# Editing a minibinder against a Pedobacter sigma-70 factor

The target is an RNA polymerase sigma-70 factor from Pedobacter.

Target sequence: MQKELTDENLILAKIAIGDQQAFGILFNFYRNKVYGYALAILQEDAAAEEIVQDVFIKLWVKRTHLVQIENFGGFLRTTARNETLNALKKATVEQRNILKAHQETSDVDLATENEIQFKETKKLLETAIEKLPPQQKLVYQLCHIEGLKQADVANKLNLSPLTVKTHLRDAVKSIKNFLTTQDQIKVIPLLLFFVK

Starting binder sequence: SKAEEAGKKMVEALKEFIKVAKDPKSTPEEIIDAAVEAKKAFNDAKVEEADEIVDSDEDAEEELEELREMMPSQKELFSLILSAMS

Modelled complex:
């Protein structure tokens, strides 16, 4: 599996003099990497496609400078990151107005569509919770799902507060391990816990 | 790591948002500001996690897809925020 485009420097040199076929080769090789990165962050296909288009339009516009880049893969990654960050900043600016409009209205139609997507994410978390050892599962459910204070859970279950804290930590770790492959940090169980 | 720190900041920002949203003394502006800060922290955590994946393996398409599927979407986060505000 190639991590660099074969004859990349030659292809970049051809692009610099306007070779559109060489540009197509570069695009086809790197497009999915840019798309996958943008999609993982933006989580909308249309938005990720726009990032791909913007990145490669910029590469073509500035094509005469591509041969001066010592690490093209790194440059492309930085370019994709910057475009994706700009898209996130624009979305954050717009979010304030949407939240204000929601605060002033009660639009039930918007809630229905988001509820379906929420159920699928919640289902994955529910599977992770079901894999917990019984006492850890019970402590997790009382503290994080039902919202009881750790001290109240400790009294209810006849456990020390330290034992409750240890069970919660171990439950969160187990949920993370279920939801991640190898040493990657995943935040989805903590997010769902936090919102409850 | 940067991803671990961003994740911790996201958890703290989301906790602060819930606290502000449920406090009967909070103004609508305070609730909206906290929601915006929570979204910023969430977006930062996603970016740092994606950067760590790509930095460790250039051919990380599967790991990025796993991140996408395991993190709440922008729609799911917005729905959770709206739920907390009602």
């Amino acid at each position: 599996m190639q991590k660099e485009l074969t004859d990349e420097n030659l292809i970049l040199a051809k692009i610099a003099i306007g070779d559109q076929q060489a540009f197509g080769i570069l695009f086809n090789f790197y497009r999915n990497k840019v798309y996958g990165y943008a999609l993982a962050i933006l989580q909308e296909d249309a938005a990720a496609e726009e990032i791909v288009q913007d990145v490669f339009i910029k590469l073509w516009v500035k094509r005469t400078h591509l041969v001066q880049i010592e690490n093209f893969g790194g440059f492309l990654r930085t370019t994709a990151r910057n475009e994706t960050l700009n898209a996130l900043k624009k979305a954050t600016v717009e979010q304030r107005n949407i939240l204000k409009a929601h605060q002033e209205t009660s639009d039930v139609d918007l809630a229905t569509e988001n509820e379906i997507q929420f159920k699928e994410t919640k289902k994955l978390l529910e599977t992770a919770i079901e894999k917990l050892p019984p006492q850890q599962k019970l402590v997790y459910q009382l503290c994080h799902i039902e919202g009881l204070k750790q001290a109240d859970v400790a009294n209810k279950l006849n456990l020390s507060p330290l034992t409750v804290k240890t069970h919660l930590r171990d439950a969160v770790k187990s949920i993370k391990n279920f939801l991640t492959t190898q040493d990657q940090i995943k935040v989805i169980p903590l997010l769902l816990f936090f919102v409850k | 790591s940067k991803a671990e720190e961003a994740g911790k900041k996201m958890v703290e920002a989301l906790k602060e948002f819930i606290k502000v949203a449920k406090d009967p003394k909070s103004t609508p502006e305070e609730i909206i500001d906290a929601a915006v800060e929570a979204k910023k922290a969430f977006n930062d955590a996603k970016v740092e996690e994606a950067d760590e994946i790509v930095d460790s393996d250039e051919d990380a398409e599967e790991e990025l897809e796993e991140l996408r599927e395991m993190m709440p979407s922008q729609k799911e986060l917005f729905s959770l925020i709206l739920s907390a505000m009602s």

All structures and binding effects here come from computation, not measurement.

## Val11Leu

Val11, in the binder's first helix, makes no steady contact with the target. With leucine there, predicted affinity is about the same. The longer side chain only grazes target Leu192, probably too lightly to matter. The starting design remains the baseline, against which each variant is compared until one replaces it.

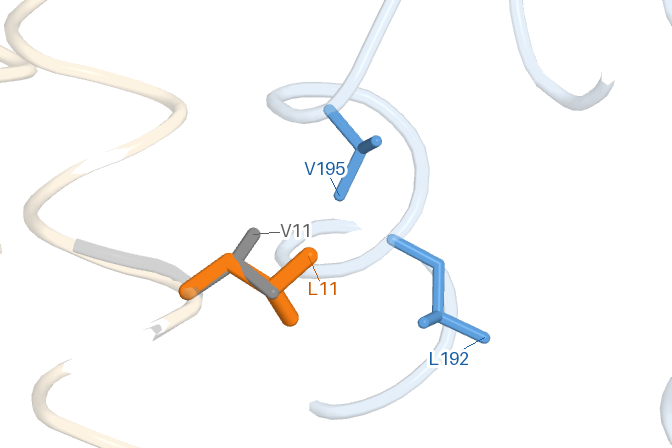
Val11Leu near target Leu192 and Val195, with the old side chain gray, the new one orange and target residues blue. These views use one predicted model apiece and draw its polar contacts as dashes; some don't hold up in repeat predictions, and the text doesn't count them.

## Lys46Gln/Leu80Phe

Binder Lys46, in helix 2, lies against target Ile41 and hydrogen-bonds to its backbone and to target Gln43. Leu80, in binder helix 4, rests on target Phe118. The calculation disfavors this variant. No reliable bound arrangement emerges, so contacts cannot explain the loss or assign it to either edit.

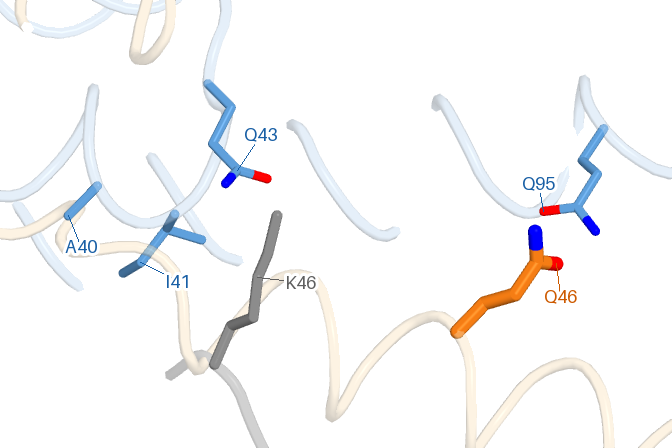
Lys46Gln with target Ala40, Ile41, Gln43 and Gln95.

## Pro28Gln/Ile32Tyr

Early in binder helix 2, Pro28 touches target Gln103, while Ile32 sits among target Arg96, Leu99 and Lys100. The variant is expected to be a weaker binder. Its placement on the target is uncertain. Tyrosine may be too bulky for this site, but replacing the proline could also contribute.

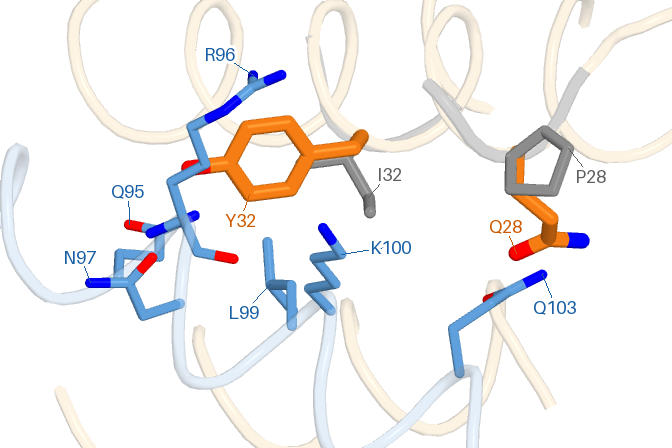
Pro28Gln/Ile32Tyr beside target Arg96, Leu99, Lys100 and Gln103.

## Asp44Met/Lys46Leu

Both edits fall in binder helix 2, where Asp44 has no steady partner and Lys46 hydrogen-bonds to target Gln43 and the backbone of target Ile41. Predicted affinity increases, and this variant becomes the baseline.

Leu46 keeps the packing against target Ile41 without the hydrogen bonds, and Met44 brushes target Arg81 and Leu85. Target Gln43 trades its backbone hydrogen bonds with binder Arg68 and Met71 for one with Gln74, and loses touch with binder Ser73. Leucine plausibly suits its nonpolar neighbor, and it costs less to strip of water than lysine, though neither edit can be credited alone.

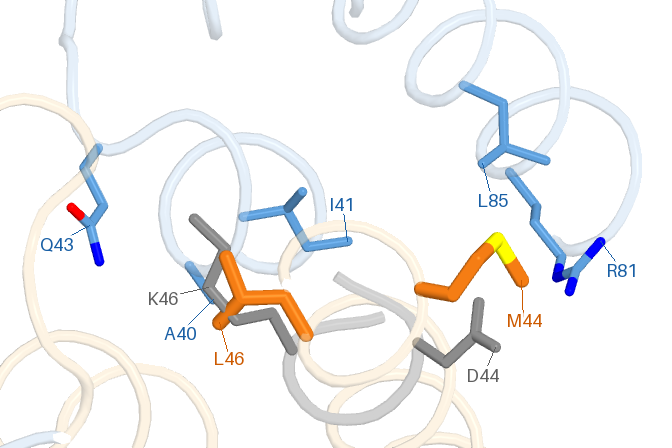
Asp44Met/Lys46Leu with target Ile41, Gln43, Arg81 and Leu85.

## Asp33Trp/Ser86Leu

Asp33 in binder helix 2 forms a salt bridge with target Arg96, and the binder's last residue, Ser86, just reaches target Ala111. The pair scores below the baseline. Leu86 settles against Ala111, but Trp33 finds no steady partner, and binder Ile32 also loses Arg96. The looser hold on that arginine probably outweighs the new packing.

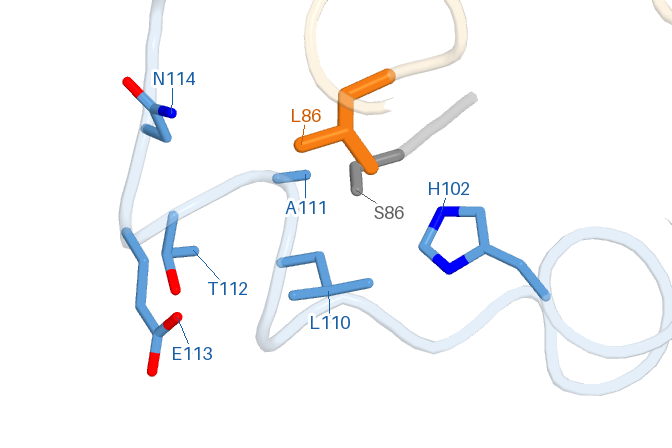
Ser86Leu near target His102, Leu110 and Ala111.

## Gln74Lys

Gln74, at the start of binder helix 4, makes a backbone hydrogen bond with target Gln43. Predicted affinity decreases with lysine. The binder shifts, Lys74 meets target Val195, and binder Ile32 and Met85 lose target Arg96 and Leu99, respectively. The cost seems to spread well beyond the edited position.

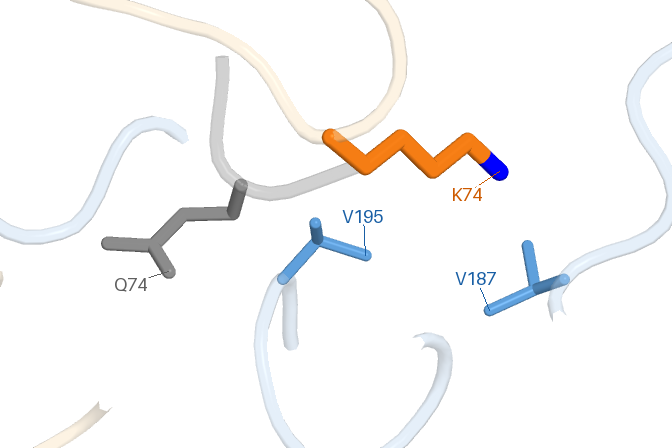
Gln74Lys with target Val187 and Val195.

## Asp55Glu

Asp55, late in binder helix 2, forms a salt bridge with target Arg77. The calculation favors glutamate, and the edit joins the baseline. Glu55 only skims Arg77, so the contacts do not explain the gain. One possibility is that glutamate, a better helix former than aspartate, steadies the helix while preserving the charge.

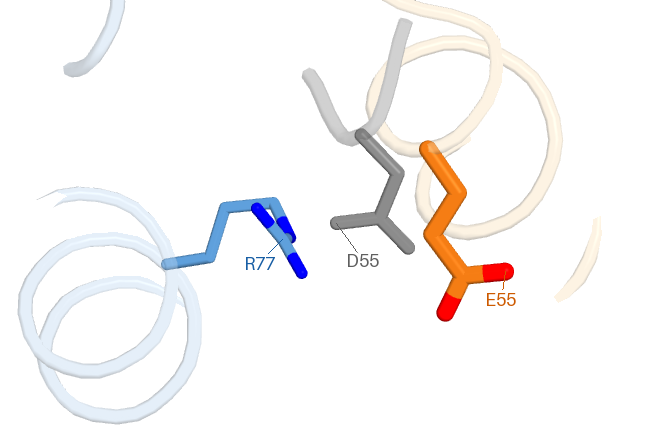
Asp55Glu beside target Arg77.

## Glu63His/Met85Val

Glu63 in binder helix 3 has no steady target contact, whereas Met85 in helix 4 spans target Leu99 and Gln103. A weaker binder is expected from these edits.

His63 remains unengaged, and Val85 keeps only Leu99. Binder Lys39 gains a hydrogen bond to target Gln95, but Glu29 and Ile32 let go of target Arg96, and Gln74 loses its bond to target Gln43. Valine's shorter reach may be responsible, although the effect of His63 cannot be separated out.

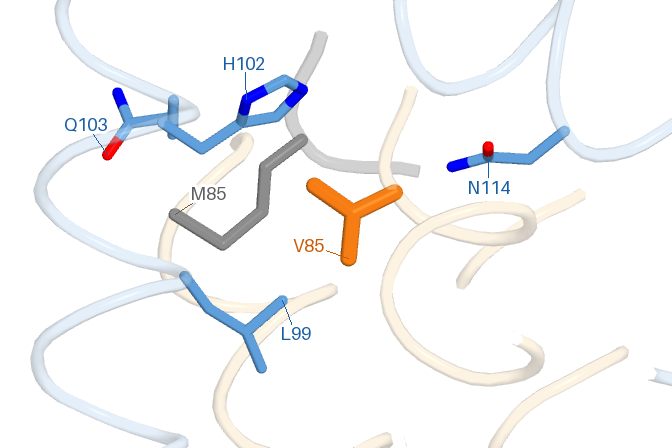
Met85Val with target Leu99, His102 and Gln103.

## Glu69His

In binder helix 3, Glu69 lightly touches target Val172 and Lys176. Histidine here is disfavored by the calculation. It makes the same faint contacts, and binder Ile32 even gains target Gln103, so packing offers no explanation. Removing a negative charge near the target's lysine may weaken a longer-range attraction.

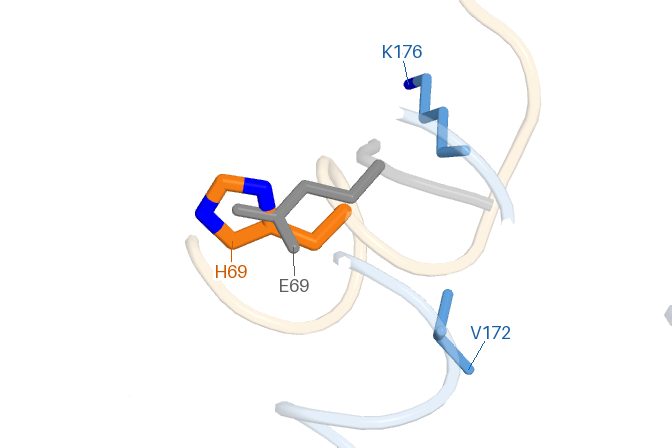
Glu69His near target Val172 and Lys176.

## Pro28Thr/Leu82Ala

Binder Pro28 rests on target Gln103, and Leu82 in helix 4 fits against target Leu99 and His102. This variant scores below the baseline. Thr28 preserves the Gln103 contact, while Ala82 loses Leu99 and scarcely reaches His102. Lost nonpolar packing is the likelier cause, though the two edits are not tested apart.

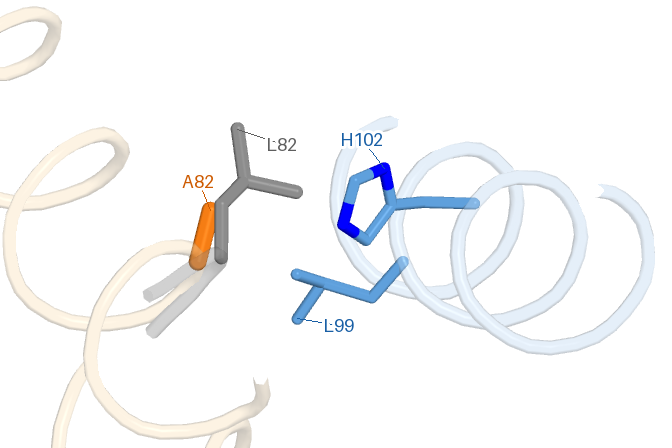
Leu82Ala facing target Leu99 and His102.

## Leu64Ile

Leu64, in binder helix 3, sits against target Ala40. Predicted affinity decreases sharply with isoleucine, and the binder can no longer be placed with confidence. The two residues have the same atoms, so shape is the likely issue: isoleucine branches closer to the backbone, which may crowd a close approach between helices.

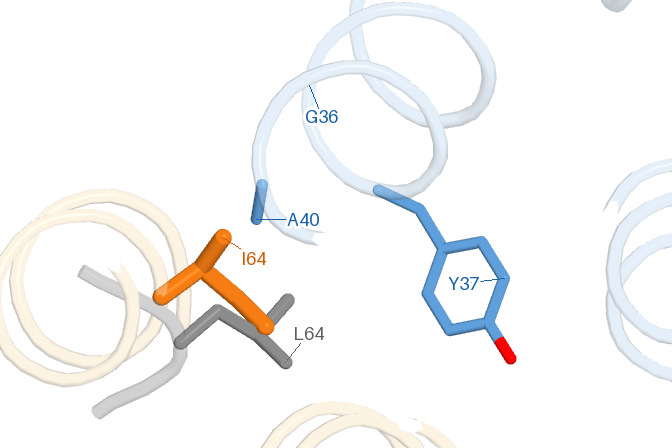
Leu64Ile with target Gly36, Tyr37 and Ala40.

## Lys40His/Leu64Trp

Lys40 in binder helix 2 grazes target Thr92, and Leu64 contacts target Ala40. The variant is expected to be a far weaker binder. It docks differently, with Trp64 against target Gly36 and His40 lacking a steady partner. The large ring probably cannot fit where leucine does, consistent with a shape-sensitive site, but His40 may share the blame.

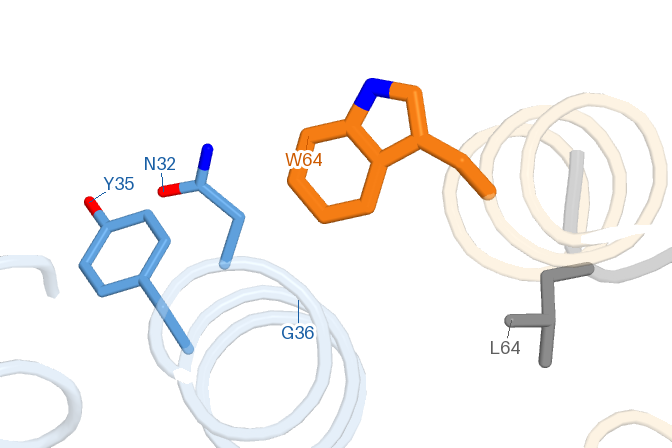
Leu64Trp with target Asn32, Tyr35 and Gly36.

## Lys39Ile

In the current baseline, Lys39 of binder helix 2 makes only glancing contact with target Thr92 and Gln95. Isoleucine scores above the baseline and is carried forward. Ile39 packs against Gln95. Even a polar residue like glutamine offers a nonpolar stem, which a compact hydrophobic side chain may cover better than a flexible, charged one.

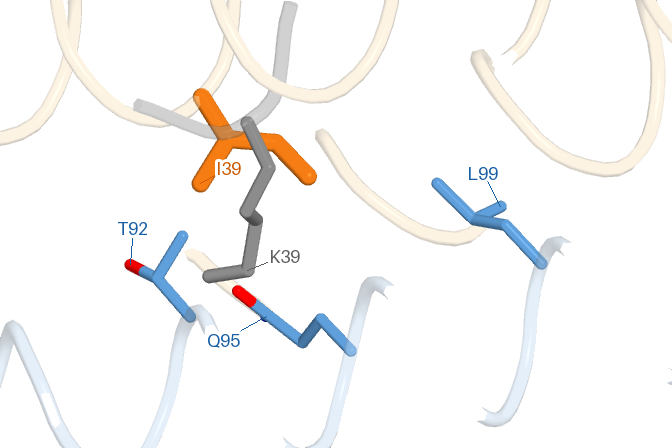
Lys39Ile beside target Thr92, Gln95 and Leu99.

## Met70Leu

Met70 in binder helix 3 leans on target Val172. Leucine leaves predicted affinity essentially unchanged, so the baseline keeps methionine. Leu70 makes the same contact, suggesting that either nonpolar side chain serves this patch.

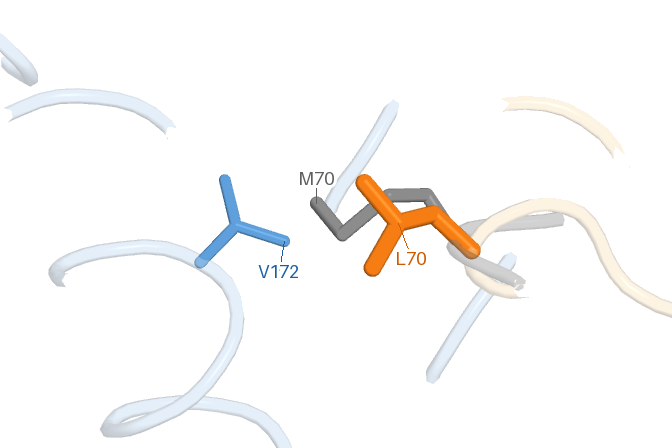
Met70Leu next to target Val172.

## Leu64Asn/Lys75Thr

Binder Leu64 touches target Ala40, and Lys75 in helix 4 forms a salt bridge with target Glu44. Predicted affinity decreases. Asn64 still meets Ala40, perhaps because it branches at the same point as leucine, while Thr75 has no steady contact. Either the polar group at a nonpolar site or the missing salt bridge could account for the drop.

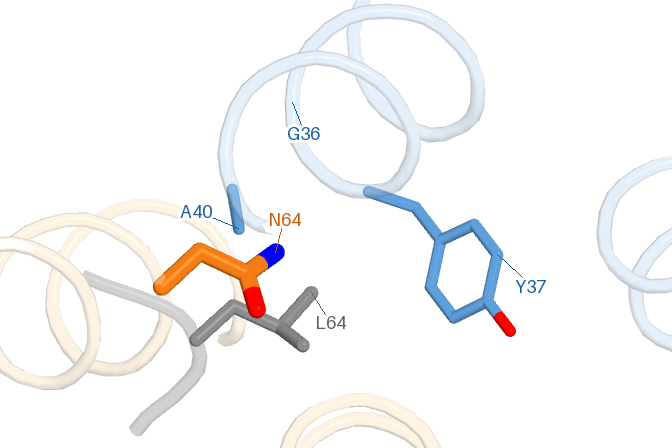
Leu64Asn with target Gly36, Tyr37 and Ala40.

## The resulting design

The best design in the series carries Lys39Ile/Asp44Met/Lys46Leu/Asp55Glu. It is expected to be a far stronger binder than the start, and its interface is predicted with confidence.

Final sequence: SKAEEAGKKMVEALKEFIKVAKDPKSTPEEIIDAAVEAIKAFNMALVEEADEIVESDEDAEEELEELREMMPSQKELFSLILSAMS

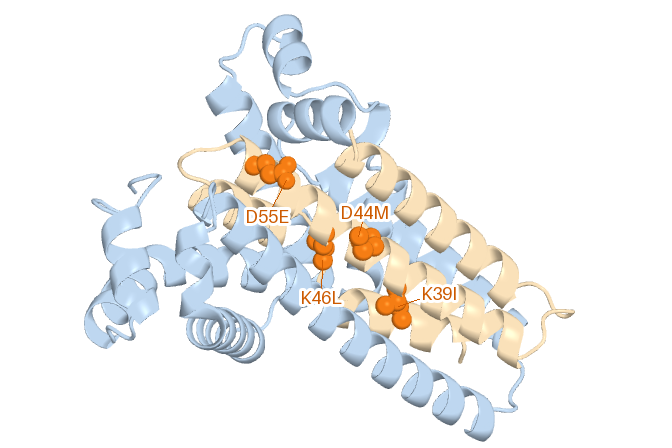
The whole final complex, with the target pale blue, the binder pale orange and side chains that differ from the start as orange spheres.

## What this target wants from a binder

The predictions favor a nonpolar stripe along binder helix 2. Ile32, Val36 and Ile39 cover the target helix around Gln95, Arg96 and Leu99, while binder Leu46, Val47, Ala50 and Val54 cover the patch around target Tyr37 and Ile41. Helix 4 adds large hydrophobic side chains, Phe78, Leu82 and Met85, around target Leu99. In helix 3, leucine is the preferred residue of those tried at position 64, opposite target Ala40, whereas position 70 accepts methionine or leucine.

Complementary charges accompany this packing in the favored model. Binder Glu29 and Asp33 pair with target Arg96, Glu48 and Asp51 with target Arg81, Glu62 and Glu66 with target Arg169, and Lys75 with target Glu44. The calculation also prefers glutamate at binder positions 55 and 69, and glutamine at 74, beside target Gln43.

The clearest change to avoid is reshaping binder Leu64. On the less certain evidence of paired edits, the predictions also argue against aromatic residues at binder positions 32 and 33, shorter side chains at 82 and 85, and giving up the salt bridges to target Arg96 and Glu44.